Client: What surface does my nanobody cover on its target, a bacterial SnoaL-like domain protein?

Target: MTERYGNADQLRSIDKIRDDHVMALNSGDADAWVAQFADDGVQMPPNAPENVGKTQIGQWSAGFLSTFKVQFELDVDEVRVIGDWAFERGDYVIGLNPVAGGPSMGERGKYITIYHYGDRNGWRIARDIWNSNNPLSA

Starting nanobody: EVQLVESGGGLVQTGDSLRLSCAASGSDTSGFEMAWFRQAPGKQRELVARVFYNGATDYADFAKVRFTISRDTAKQTVYLQMSSLRPEDTAVYYCAVYLPIVSYWGQGTQVTVSS

Structure prediction before any mutation:
Amino acid sequence: MTERYGNADQLRSIDKIRDDHVMALNSGDADAWVAQFADDGVQMPPNAPENVGKTQIGQWSAGFLSTFKVQFELDVDEVRVIGDWAFERGDYVIGLNPVAGGPSMGERGKYITIYHYGDRNGWRIARDIWNSNNPLSA
Amino acid sequence: EVQLVESGGGLVQTGDSLRLSCAASGSDTSGFEMAWFRQAPGKQRELVARVFYNGATDYADFAKVRFTISRDTAKQTVYLQMSSLRPEDTAVYYCAVYLPIVSYWGQGTQVTVSS
Repeated sequence: MTERYGNADQLRSIDKIRDDHVMALNSGDADAWVAQFADDGVQMPPNAPENVGKTQIGQWSAGFLSTFKVQFELDVDEVRVIGDWAFERGDYVIGLNPVAGGPSMGERGKYITIYHYGDRNGWRIARDIWNSNNPLSA
Repeated sequence: EVQLVESGGGLVQTGDSLRLSCAASGSDTSGFEMAWFRQAPGKQRELVARVFYNGATDYADFAKVRFTISRDTAKQTVYLQMSSLRPEDTAVYYCAVYLPIVSYWGQGTQVTVSS
């Protein structure tokens, strides 16, 4: 059961960003995906350096989405709005099918997304971090 | 799966230049960022430089002036050109590639800079 704290308009706005984020991955639309980030957003992929700002985040997503067809789902556990900030945590399932052919891969994991409300664009993703539930390989 | 093999390390003197190579094999890596890290004895492994799928680069502060990362996607190879080497550059240099849910690392190549 999802725990939700904030006024209805704030929570609805955050839900919209999440839905657009998920849709962008599932449709392979790197530009739409990057658009959900704040200009100073920071993405923190597992086992890799962080990507700071839309330019680096866009380069990551364009490379990623050109290589794989993605099936992505989120299960949101908690959303809390605190002033101009919000955090969200939950679980994800991702499937990756290489565009060039070859074996599919996938995982389940968990994530935190931090949102920030800016005067120009409203709510946007400020920080994005996730990791796998899979044990590390020997 | 991806295998990475570094080469080009060795013993050099302060002020020398050295070019490291990292050859990738197995799966195609052209859509992913690749990076060089280094680890000096007793220190944490640290990013030196990375190159994105389209050739754009990002450098650690200590590397910005003296080191250049590049890639040849046709050969699935990434390079690190190091110039004006100093004893503090002594480390094992590792190549890495980052896929969405897995990363691969090479075995490393030793660079030793004598005074």

Consultant: It covers the target's Pro49 loop, a helical stretch from Gln56 to Thr67, and strand residues including Phe68, Leu96 and Met105. All structures and outcomes here are computed, not measured. Numbering runs sequentially along each chain, without an antibody scheme. Each variant is compared with the template, the best design so far.

Client: Judge the F52S variant: does predicted binding drop?

Consultant: Yes, it drops. The binder's Phe52, in CDR2, rests against target Gln56 and Gln59. Serine probably cannot cover them, and no reliable pose emerges.

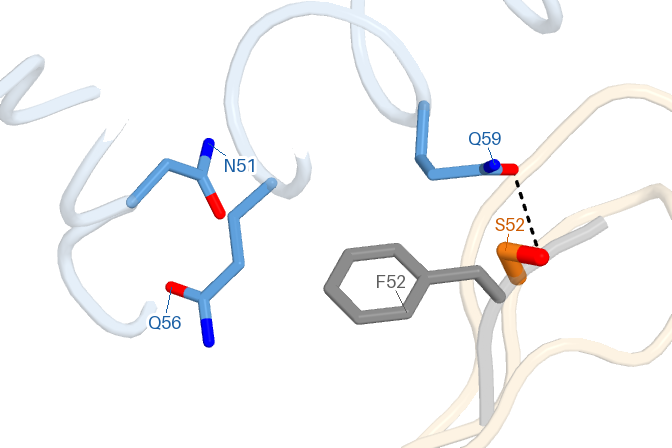
F52S beside target Asn51, Gln56 and Gln59, with the old side chain gray, the new one orange and target residues blue. Throughout, dashed lines are the polar contacts of just the one model drawn; the description keeps to bonds found in a majority of the models.

Client: Does F52H+S103T make the binder stickier?

Consultant: No, it is predicted to be much less sticky. Histidine puts a more polar ring at position 52, while binder Ser103, in CDR3, only grazes target Asn47 beforehand. The pose becomes uncertain, and neither swap can be blamed alone.

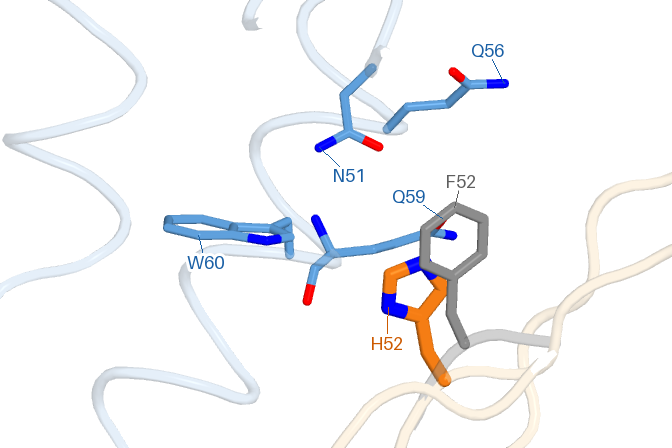
F52H with target Asn51, Gln56, Gln59 and Trp60.

Client: Choose a label for R50Y+D58S: beneficial, detrimental or neutral.

Consultant: Strongly detrimental, by prediction. In CDR2, Arg50 lies against target Pro49 and hydrogen-bonds to Asn51, Gln56 and the Glu50 backbone; Asp58 also bonds to Gln56. Disrupting that network may explain why the variant cannot be placed confidently.

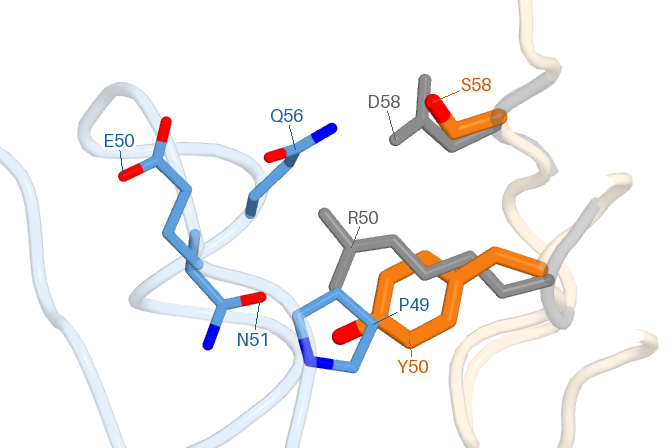
R50Y+D58S laid onto the template's pose, near target Pro49, Glu50, Asn51 and Gln56.

Client: Evaluate F52T: better binder, worse or equivalent?

Consultant: A far worse predicted binder, with no dependable pose. Like serine, threonine seems too small and polar to replace phenylalanine against the target's two glutamines.

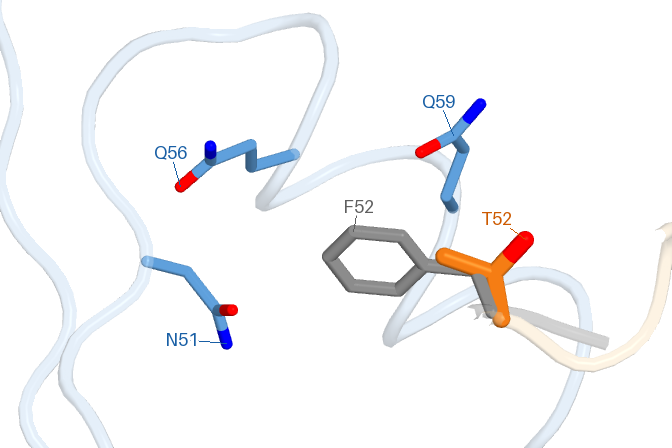
F52T with target Asn51, Gln56 and Gln59.

Client: Is A56L+Y98W going to bind worse?

Consultant: No, it is expected to bind better, and becomes the template. In CDR2, Ala56 hardly reaches target Gln59, whereas leucine packs against it, though binder Tyr53 loses that contact. In CDR3, Trp98 keeps tyrosine's contacts with target Ala48 and Pro49 but gives up Asn47. Larger nonpolar surfaces may help, but the credit cannot be divided.

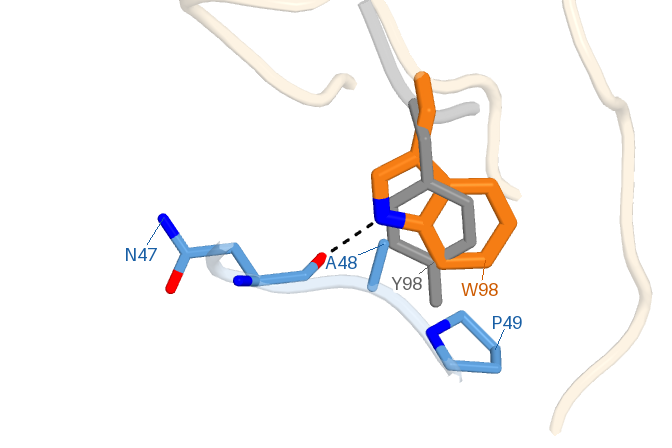
Y98W with target Asn47, Ala48 and Pro49.

Client: How does L56F+D58E affect recognition of the target?

Consultant: Predicted recognition suffers badly, and the pose is unresolved. Binder Leu56 sits against target Gln59, while Asp58 now only brushes Gln56. Both replacements are larger, so crowding along the helix is possible.

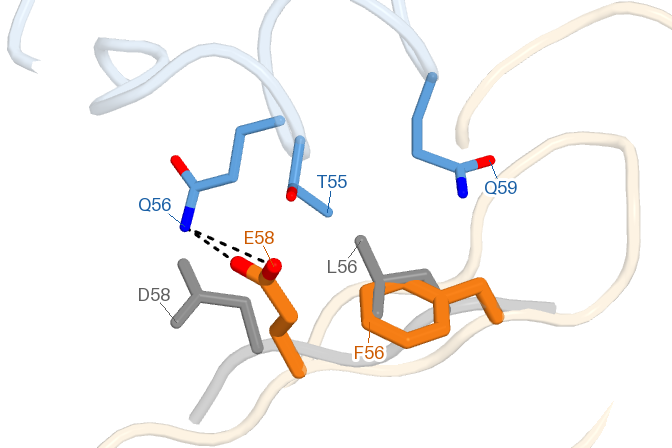
L56F+D58E with target Thr55, Gln56 and Gln59.

Client: Judge F32V+L56I: does binding drop?

Consultant: Yes, predicted binding drops. Position 32, in CDR1, skims target Thr67 either way, and isoleucine keeps leucine's contact with Gln59. Binder Asp58 even regains its hydrogen bond to Gln56, so the contacts do not explain the loss.

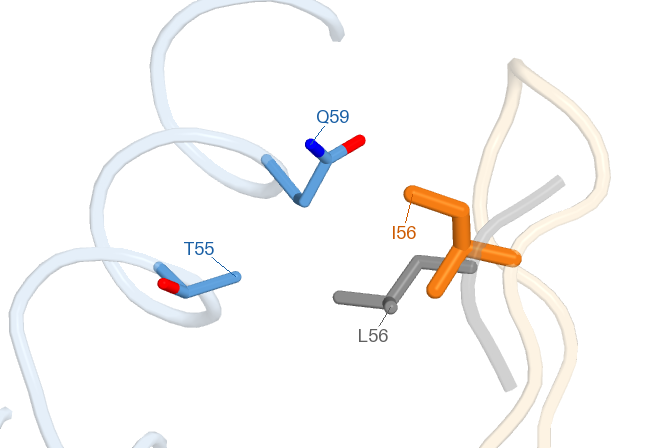
L56I with target Thr55 and Gln59.

Client: Is E33D+P100S stickier?

Consultant: No, far less sticky in the model. Shortening CDR1's Glu33 removes its light contact with target Asn51 and Trp60. In CDR3, Ser100 keeps proline's contact with Phe64 and adds Trp60, but a hydroxyl may suit these aromatics poorly. Binder Phe52, Leu56 and Ile101 also lose their packing against Gln56, Gln59 and Met105, respectively.

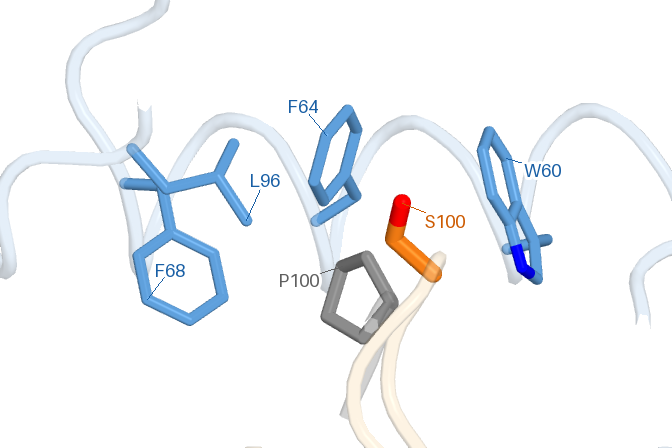
P100S with target Trp60, Phe64, Phe68 and Leu96.

Client: Which label fits G55D+P100V?

Consultant: Beneficial, according to the prediction, so this is the new template. Position 55, in CDR2, has no stable target contact before or after. Val100, like proline, meets target Phe64. Binder Leu99 gains contact with Gly63, while framework Phe37 leaves Pro49. Valine may settle the loop while staying nonpolar, though Asp55 could contribute indirectly.

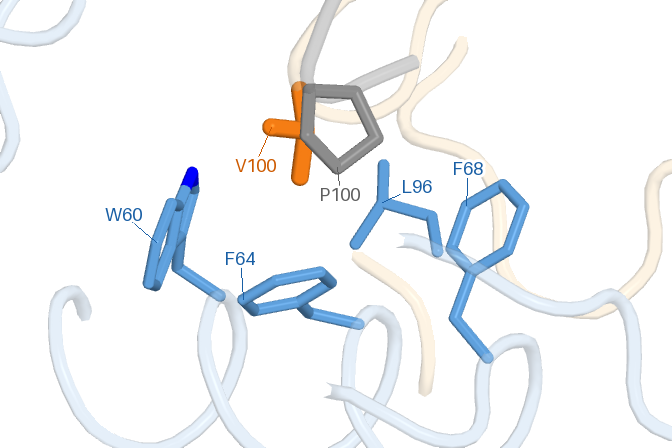
P100V with target Trp60, Phe64, Phe68 and Leu96.

Client: Evaluate Y53N+V100M: better, worse or equivalent?

Consultant: Much worse in predicted binding. The binder's Tyr53 lies over target Ala62 and Gly63, which asparagine only grazes. Met100 reaches beyond Phe64 to Trp60 and Trp130, and binder Asn54 trades its backbone hydrogen bond to Gln59 for a side-chain one. Losing the ring or overfilling the aromatic patch could each be responsible.

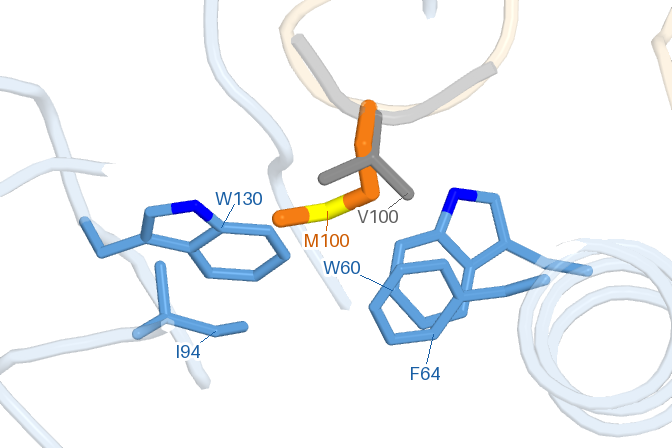
V100M with target Trp60, Phe64, Ile94 and Trp130.

Client: Will F52L+I101L bind worse?

Consultant: No, predicted binding is about equal, and the template stays. Leu52 still covers target Gln56 and Gln59; Leu101, like isoleucine, lies along Leu96, Met105, Gly106 and Glu107. Binder Tyr53 gains Gln59 and Val100 gains Leu96, while Asn54 loses its backbone bond to Gln59. Nonpolar bulk may matter more than exact shape here.

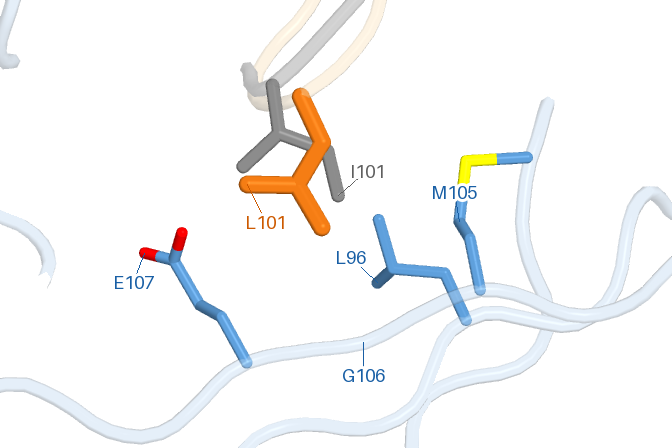
I101L with target Leu96, Met105, Gly106 and Glu107.

Client: Could you help me understand what L99V does to recognition?

Consultant: Predicted recognition improves, making this the template. In CDR3, Leu99 contacts target Gly63, Phe64, Thr67 and Phe68. Valine keeps only Thr67 and Phe68, while binder Tyr53 gains Ser66. The shorter side chain may let the binder sit more comfortably against the helix.

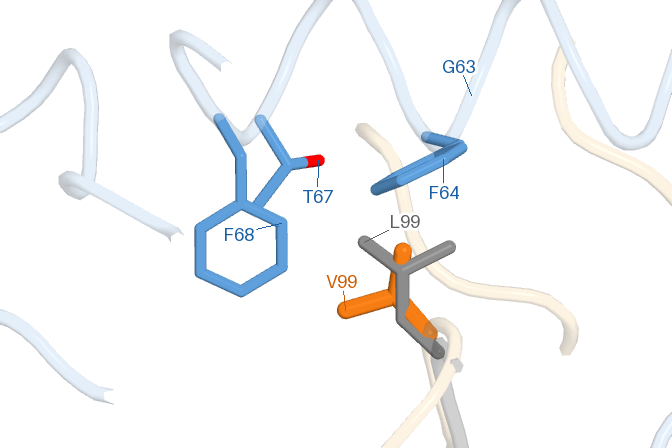
L99V with target Gly63, Phe64, Thr67 and Phe68.

Client: Judge G31D: does binding drop?

Consultant: Yes, sharply, in the prediction. CDR1's Gly31 lightly touches target Gly63, Phe64, Ser66 and Thr67. Aspartate hydrogen-bonds to Ser66, but binder Tyr53 loses its packing there. A charged side chain in this close space probably costs more than the bond repays.

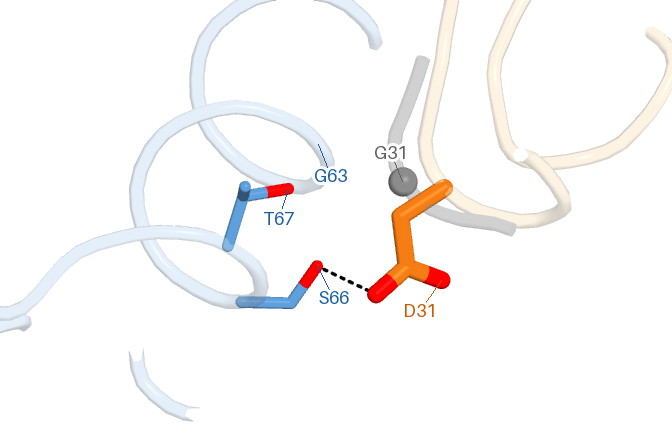
G31D with target Gly63, Ser66 and Thr67.

Client: Does R50Y alone make it stickier?

Consultant: No, it is modelled as much less sticky, without a trustworthy pose. This isolates binder Arg50. Tyrosine's single hydroxyl presumably cannot replace arginine's hydrogen bonds to target Glu50, Asn51 and Gln56.

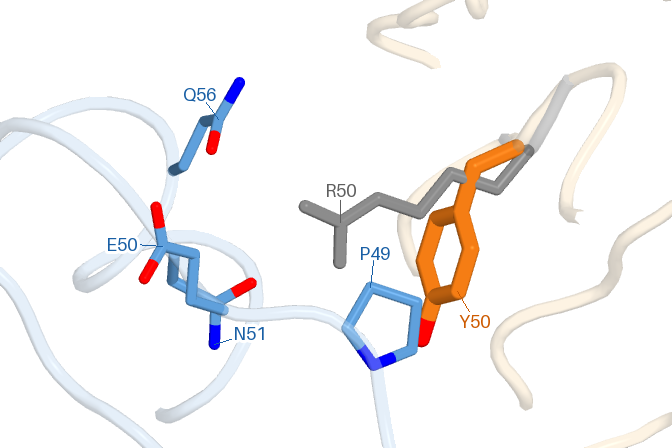
R50Y laid onto the template's pose, near target Pro49, Glu50, Asn51 and Gln56.

Client: Label F32L+R50F: beneficial, detrimental or neutral?

Consultant: Severely detrimental, as computed, with the pose again in doubt. Binder Phe32 has only marginal contact with target Thr67, whereas phenylalanine at 50 cannot form arginine's side-chain hydrogen bonds. Given R50Y, that swap is the likelier cause, though it is not isolated.

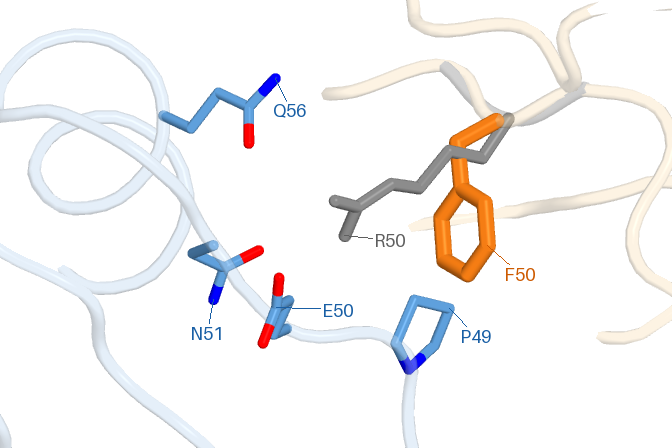
R50F laid onto the template's pose, near target Pro49, Glu50, Asn51 and Gln56.

Client: Which design comes out best overall?

Consultant: The one carrying G55D+A56L+Y98W+L99V+P100V. It has a confidently modelled interface and is predicted to bind far better than the start.

Its sequence: EVQLVESGGGLVQTGDSLRLSCAASGSDTSGFEMAWFRQAPGKQRELVARVFYNDLTDYADFAKVRFTISRDTAKQTVYLQMSSLRPEDTAVYYCAVWVVIVSYWGQGTQVTVSS

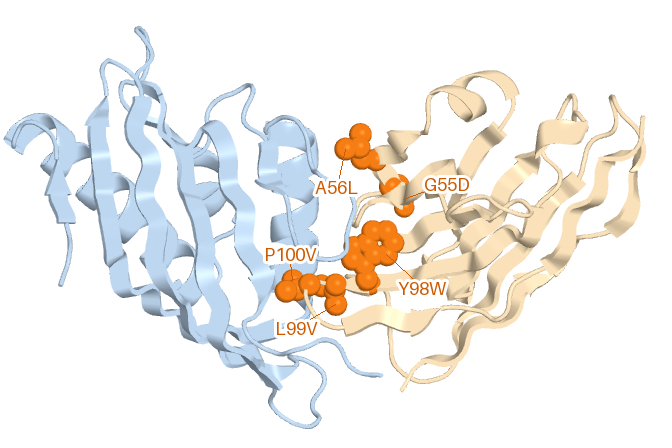
The final complex, target pale blue and binder pale orange, with side chains that differ from the start as orange spheres.

Client: So what does this target want from a binder?

Consultant: The predictions favor arginine at binder position 50, bonding to the target's loop and Gln56, with Leu47 and Trp98 against Pro49. Along the helix, they favor phenylalanine or perhaps leucine at 52, tyrosine at 53 and leucine at 56, with Asn54's backbone bonding to Gln59. In CDR3, they favor compact valines at 99 and 100 against target Thr67, Phe68 and Phe64, then nonpolar Ile101 and Val102 over Met105.

They argue against aromatics at binder position 50, small polar residues at 52 and aspartate at 31. Serine or methionine at 100, asparagine at 53 and phenylalanine or isoleucine at 56 also look unfavorable, though each appears only in paired swaps. An added contact or hydrogen bond does not by itself mean better predicted binding.